User: The target is a PhnB-like domain-containing protein from Rhodobacterales.

Target sequence: MHPIPYVFFKDQCRPAFERYGQTFGAPPEFMNFADMPDETRAQMPNMPTDAVMHGAVRIGEGWLYGSDDPSGETPAMNGVNIHVELDDEAETRRVWDALSEGADIRMPLEPTFWAPLFGTMTDRFGVRWMIAQKPDQPA

Starting minibinder: SDEKLKKALKKLFYETMIEAFLAYRKAKNKEELKKAMKIILERAKKHAEDIADKDSSDNAEEKKDKFLRVFKSLLDWLIEKLQ

Predicted starting complex, target first:
């Protein structure tokens, strides 16, 4: 079994997962509020029409899940990061650039003593990332 | 109270709805999904009964019954949606 991060958004699940799908190479899948039964939608009268009730996006061999939180009380993501390692410099910089547009950069993408490239940010959707280039394997 | 009851049932509905979506995503066919949904509905019924039994509101039983009817409708919709 594998852990799958499940991220709650106030209202940004769709644009976030669309960006992640473009970044990681597979379109997201959505369960839309607008498609649910009328009686079910009536239980959430303040939910935006375009809300995502369940979303999934492939990231490498794993998944990220998420949804828009109907309570409207989802706190900022804190103390947790989604960590992704890429195979080479070009892919690492491409993924970083795609995710960091409009982001709050916590550590810029730079070489460290443990990774050829490493950086951290909170993206414009509120998701916290740690992006690294895989270190070379020892000989 | 009426506000406490409403808040508790809304929270239960949201949490159980996520569980239903995860079951839908993992099910390989309608038979497997129906088995999962039976378990989910039974658990939701028990929790809703506990919430209603602990509440002093005049309409607690009625709100519990509405919760279960609406939730079952969602589960049936998910079963029909699976190919």
């Amino acid at each position: 079994m594998h852990p799958i991060p499940y991220v709650f958004f106030k209202d940004q699940c769709r644009p976030a997962f669309e960006r992640y799908g473009q970044t990681f190479g597979a379109p997201p899948e959505f369960m839309n509020f607008a498609d649910m039964p009328d009686e079910t939608r009536a239980q959430m009268p303040n939910m935006p029409t375009d809300a995502v009730m369940h979303g999934a996006v492939r990231i490498g061999e794993g998944w990220l899940y998420g949804s828009d939180d109907p309570s409207g009380e989802t706190p900022a993501m804190n103390g947790v990061n989604i960590h992704v390692e890429l195979d080479d410099e070009a892919e690492t910089r491409r993924v970083w650039d795609a995710l960091s547009e409009g982001a709050d950069i916590r550590m810029p993408l730079e070489p460290t003593f443990w990774a050829p490239l490493f950086g951290t940010m909170t993206d414009r959707f509120g998701v916290r990332w740690m992006i690294a280039q895989k270190p070379d394997q020892p000989a | 109270s009426d506000e406490k009851l409403k808040k508790a049932l809304k929270k239960l509905f949201y949490e159980t709805m996520i569980e239903a979506f995860l079951a839908y995503r993992k099910a390989k066919n309608k038979e497997e999904l129906k088995k999962a949904m039976k378990i989910i509905l039974e658990r939701a019924k028990k929790h809703a009964e506990d919430i209603a039994d602990k509440d002093s509101s005049d309409n607690a039983e009625e709100k519990k019954d509405k919760f279960l009817r609406v939730f079952k409708s969602l589960l049936d919709w998910l079963i029909e949606k699976l190919q």

All structures and binding effects here are computed, not measured.

The first trial is I18W+F21M, in the binder's first helix. Ile18 touches target Tyr6 and Phe8, and Phe21 touches target Met31, Met53 and His54. Is the predicted effect on affinity enhancing, neutral or detrimental?

Expert: Neutral, so the starting design remains the reference. Trp18 meets target Phe8 and Pro70 and hydrogen-bonds to Ser67, perhaps offsetting the loss of Tyr6. Met21 keeps the phenylalanine's partners.

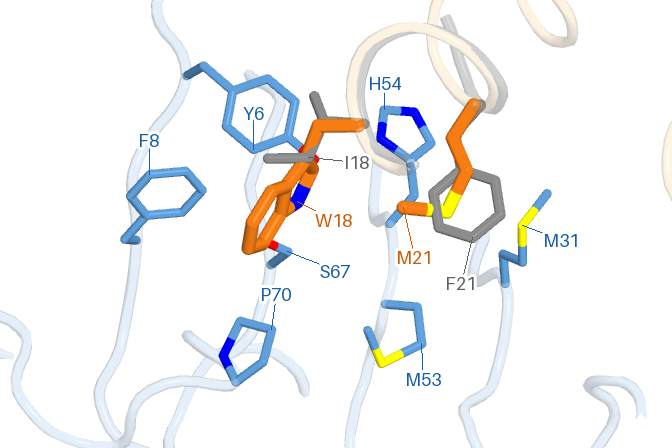
I18W+F21M, with old side chains gray, new ones orange and target residues, including Phe8, Met53 and Ser67, blue. In every panel, a dashed line is a polar contact in that particular model; some don't hold up in repeat predictions, and the text doesn't count them.

User: Arg69, in the binder's third helix, forms a salt bridge with target Glu39. Does R69M strengthen or weaken the modelled complex?

Expert: It does neither. Met69 only grazes Glu39, so the bridge seems dispensable.

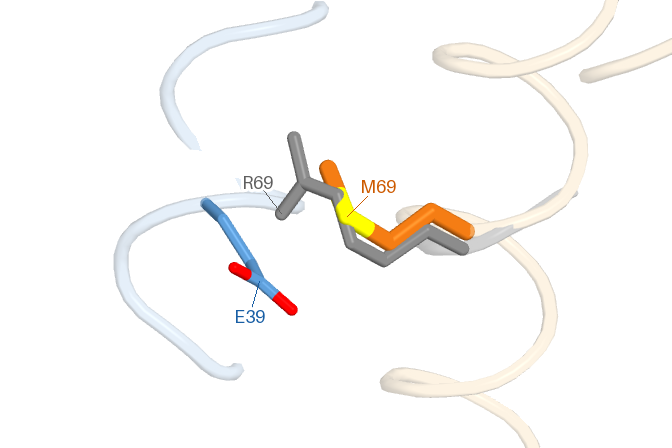
R69M beside target Glu39.

User: Does I18D+F71L weaken or strengthen predicted binding? Ile18 lies against target Tyr6 and Phe8, while Phe71 has no lasting target contact.

Expert: Neither; it's steady. Asp18 just brushes target Tyr6, Phe8 and Met53, and Leu71 stays unengaged. Hydrophobic packing at position 18 appears optional.

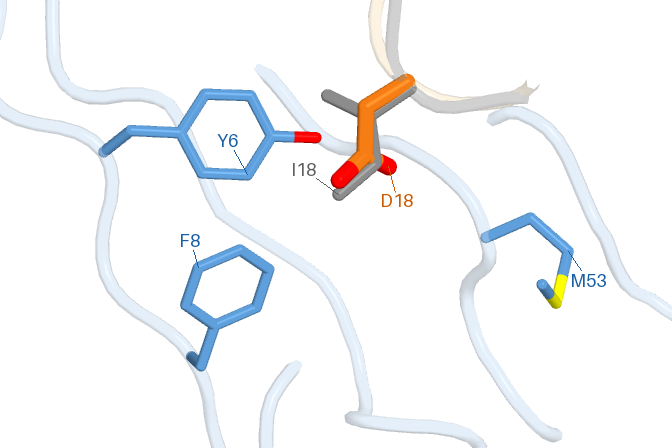
I18D near target Tyr6, Phe8 and Met53.

User: Binder Lys81 rests on target Met31. How would you classify K81M?

Expert: Neutral for predicted affinity. Met81 finds no stable partner, suggesting that this contact near the binder's end adds little.

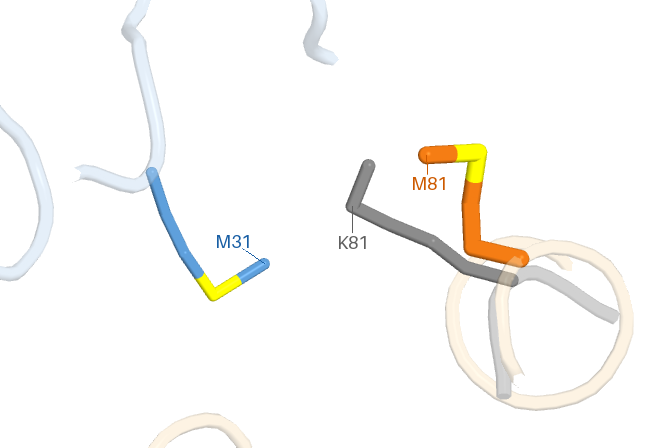
K81M with target Met31.

User: Binder Tyr24 touches target Met31, Val70 touches target Glu39 and Gln43, and Leu74 touches target Thr40. Does Y24M+V70H+L74Y strengthen or weaken the complex?

Expert: It is predicted to weaken it. Those contacts persist, His70 adds a hydrogen bond to Gln43, and Tyr74 reaches target Met36. The larger, more polar rings may fit poorly, but this trial cannot single out a swap.

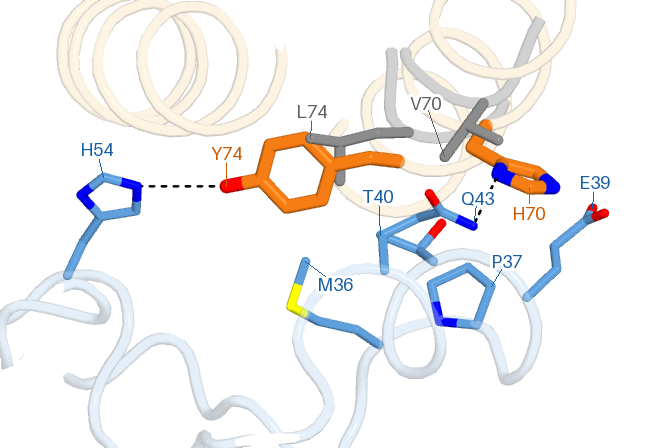
V70H+L74Y near target Met36, Glu39, Thr40 and Gln43.

User: Does Y24F alone, at that Met31 contact, weaken or strengthen binding?

Expert: Neither; the prediction is steady. Phe24 still leans on target Met31, so the hydroxyl seems unnecessary.

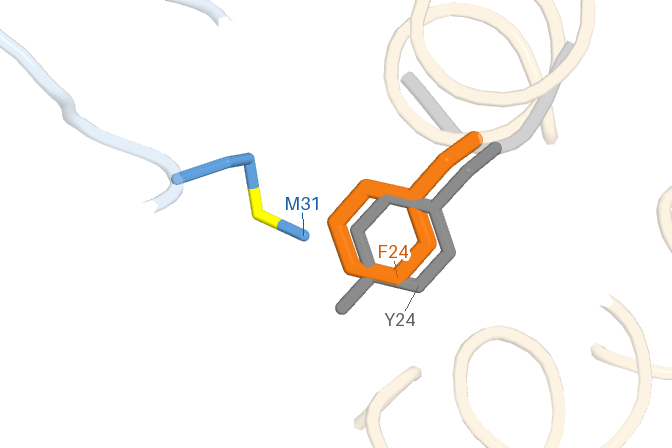
Y24F beside target Met31.

User: Binder Phe13 contacts target Thr40 and Gln43, and Phe21 sits among target Met31, Met53 and His54. Is F13N+F21Q enhancing, neutral or detrimental?

Expert: Neutral, as computed. Asn13 only skims Gln43, and binder Trp77 and Lys81 leave Met31. Possibly in compensation, Gln21 keeps the old partners and hydrogen-bonds to the Met53 backbone, while binder Met17 gains target Met36.

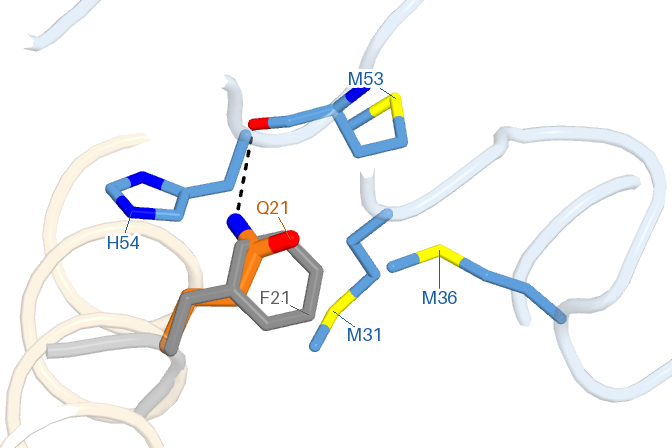
F21Q among target Met31, Met36, Met53 and His54.

User: Does F21H, replacing that same phenylalanine, strengthen or weaken the complex?

Expert: It weakens the modelled complex. His21 retains target Met31 and His54 but loses Met53. Phenylalanine, methionine and glutamine all reach Met53, so that contact may matter more than having a ring.

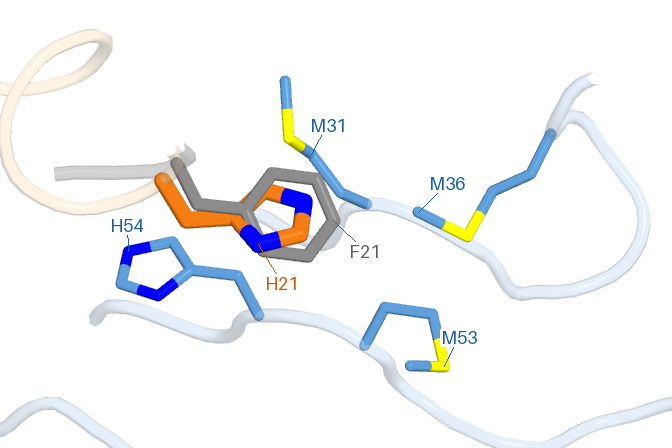
F21H among target Met31, Met36, Met53 and His54.

User: Back at Ile18, against target Tyr6 and Phe8, does I18M weaken or strengthen binding?

Expert: Predicted binding holds steady. Met18 touches both rings, apparently an even exchange of hydrophobic side chains.

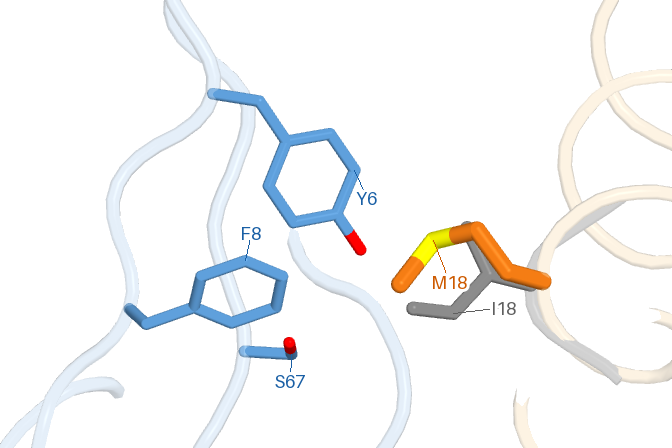
I18M near target Tyr6, Phe8 and Ser67.

User: Binder Phe13 touches target Thr40 and Gln43, and its neighbour Tyr14 touches target Pro70. How would you classify F13L+Y14F?

Expert: Enhancing for predicted affinity, and this becomes the reference. Leu13 keeps Gln43, while Phe14 shifts to target Phe8 and Asp69. Binder Met17 gains target Met36 and Thr40, as binder Leu74 loses Thr40. Trimming these side chains may let the first helix settle better, though neither swap can be credited alone.

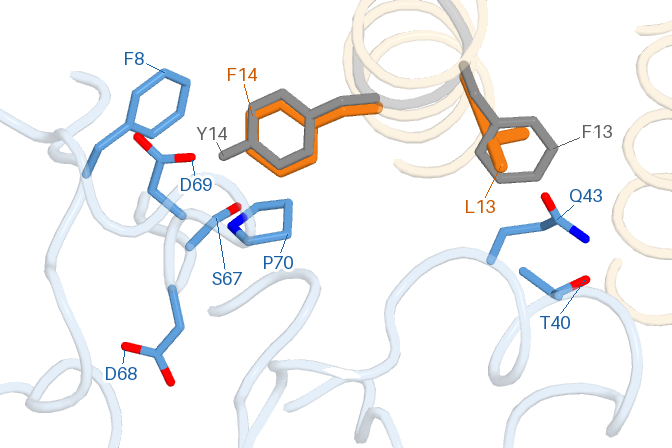
F13L+Y14F with target Phe8, Thr40, Gln43, Asp69 and Pro70.

User: In this reference, Leu22 contacts target Tyr65, Lys66 grazes target Gln43, and Leu74 meets target Met36. Does L22S+K66M+L74R strengthen or weaken the complex?

Expert: It weakens the predicted complex greatly. The binder cannot be placed reliably, so its new contacts are unknown. Losing two leucines and bringing a charge near the target's methionines could be responsible.

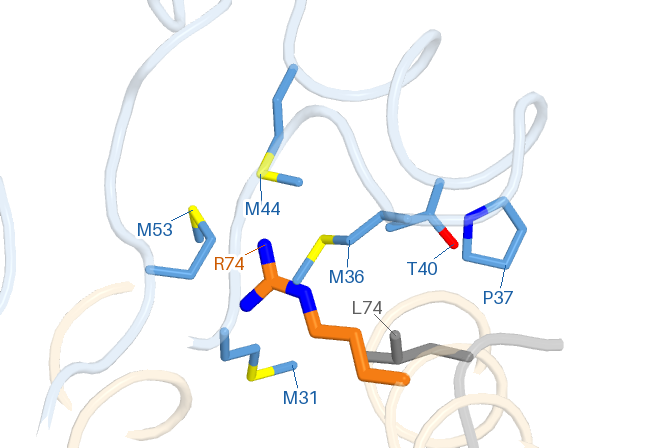
L74R with target Met31, Met36, Pro37 and Thr40.

User: Ala44, in the binder's second helix, has no consistent target contact, and Val70 touches target Glu39 and Thr40. Does A44G+V70I weaken or strengthen binding?

Expert: It weakens predicted binding. Ile70 adds target Gln43, while binder Met17 loses Thr40. Glycine may destabilize the helix, but the contacts don't settle the cause.

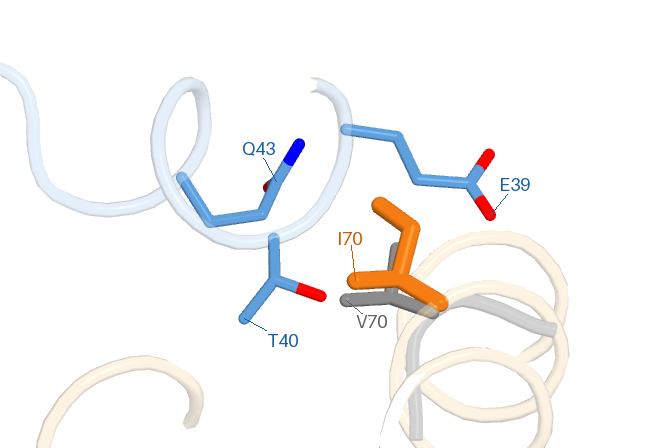
V70I beside target Glu39, Thr40 and Gln43.

User: Binder Phe14 lies against target Phe8 and Asp69, and Leu22 against target Tyr65. Is F14Q+L22I enhancing, neutral or detrimental?

Expert: Neutral in the prediction, so the reference stands. Gln14 hardly reaches Asp69, while Ile22 keeps Tyr65 and adds target His54. The swaps may cancel, or the ring at position 14 may matter little.

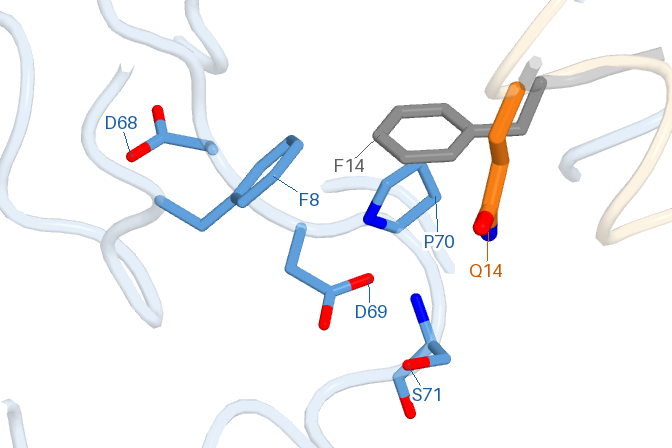
F14Q near target Phe8, Asp69 and Pro70.

User: Lys10, in the binder's first helix, lightly touches target Gln43. Does K10R strengthen or weaken the complex?

Expert: It strengthens the modelled complex and joins the reference. Arg10 hydrogen-bonds to the Gln43 backbone, probably helped by its longer reach and additional donor groups. Elsewhere, binder Leu74 gains target Pro37 and binder Met17 loses target Met36.

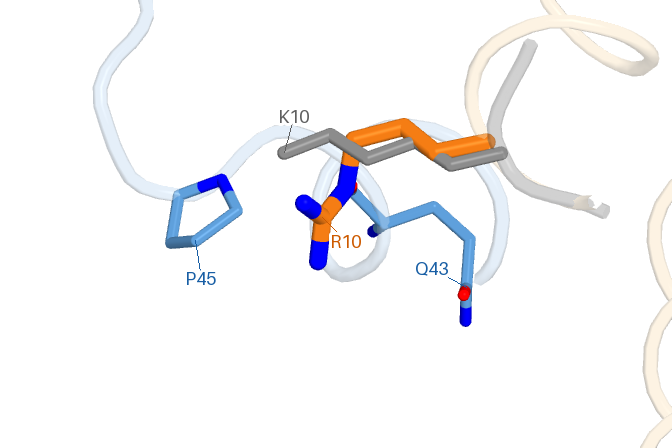
K10R with target Gln43 and Pro45.

User: Binder Ile18 meets target Tyr6 and Phe8, Val70 now meets target Glu39, Thr40 and Gln43, and Leu78 meets target Met31. Does I18F+V70I+L78V weaken or strengthen binding?

Expert: It strengthens predicted binding, and all three swaps enter the reference. Phe18 keeps only Tyr6, Ile70 keeps valine's partners, and Val78 just brushes Met31. Binder Arg10 adds packing and further hydrogen bonding with Gln43, and binder Met17 regains target Met36, although Leu13 and Phe14 lose target Met44 and Phe8, respectively.

The gain may come from this wider readjustment. V70I also appears in a trial that fares worse, so its own contribution is unclear.

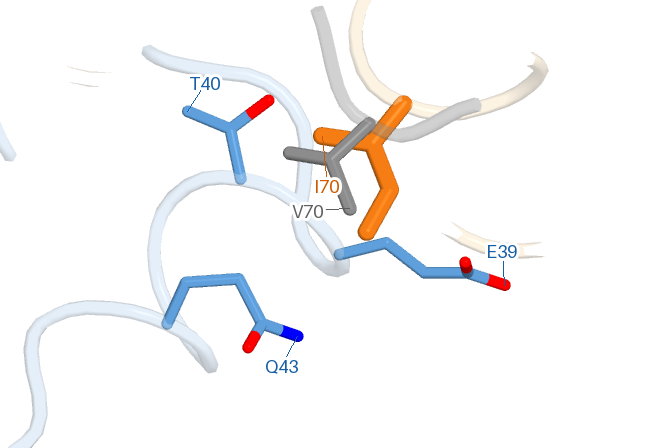
V70I with target Glu39, Thr40 and Gln43.

User: Binder Leu74 now only skims target Met36, Pro37 and Thr40. How would you classify L74Y alone?

Expert: Detrimental to predicted affinity. Tyr74 presses against Met36 and Thr40, binder Phe21 gains target Tyr65, and binder Arg69 pairs with target Glu39. However, Arg10 loses its added hold on target Gln43, and Met17 loses target Met53. The bulky ring may nudge the binder's first helix away from more useful contacts.

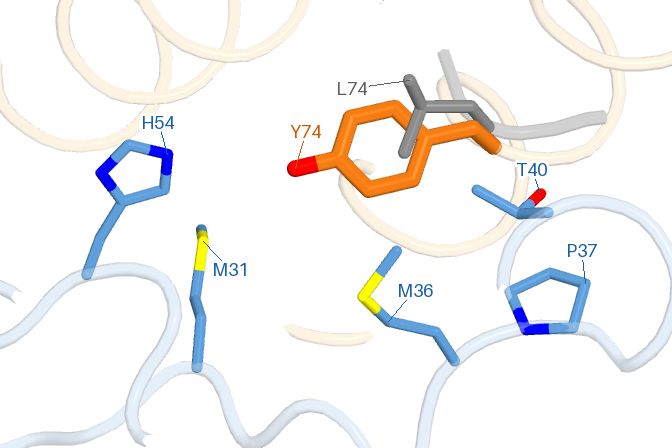
L74Y near target Met36, Pro37 and Thr40.

User: Binder Arg25 forms a salt bridge with target Glu29, hydrogen-bonds to His54, and lies against His54, Ala56 and Tyr65. Does R25Q strengthen or weaken the complex?

Expert: It is predicted to do neither, so Arg25 stays. Gln25 preserves the hydrogen bond and the packing with His54 and Tyr65, which may matter more than the charge.

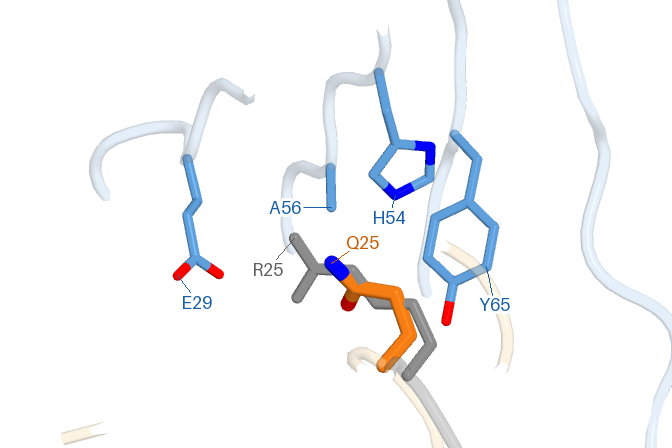
R25Q among target Glu29, His54, Ala56 and Tyr65.

User: Which design is best overall?

Expert: The one carrying K10R+F13L+Y14F+I18F+V70I+L78V, which is predicted to bind far better than the start, with a confidently modelled interface.

Its sequence: SDEKLKKALRKLLFETMFEAFLAYRKAKNKEELKKAMKIILERAKKHAEDIADKDSSDNAEEKKDKFLRIFKSLLDWVIEKLQ

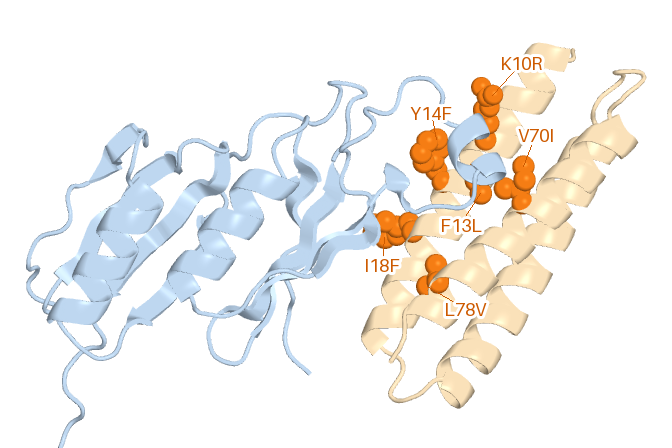
The whole final complex, with the target pale blue, the binder pale orange and side chains that differ from the start as orange spheres.

User: What does this target want from a binder?

Expert: The predictions favor a largely hydrophobic face against the target's methionines. Binder Met17 covers target Met36, Met44 and Met53, while Trp77 covers target Met31, Met36 and Pro37 and hydrogen-bonds to the Asp35 backbone. Neither is swapped, so their importance is inferred from contacts. Position 21 seems to need a side chain that reaches Met53, as phenylalanine does.

Around that face, they favor arginine at 10 to hydrogen-bond with target Gln43, and arginine or glutamine at 25 for target His54. Binder Leu13, Phe14, Phe18, Ile70 and Val78 are supported only in combination. Position 18 is tolerant, and the salt bridges from 25 and 69 each appear optional.

The predictions argue against histidine at 21 and tyrosine at 74, where leucine fares best. Arginine at 74, serine at 22 and glycine at 44 are also suspect, though each is seen only alongside other swaps.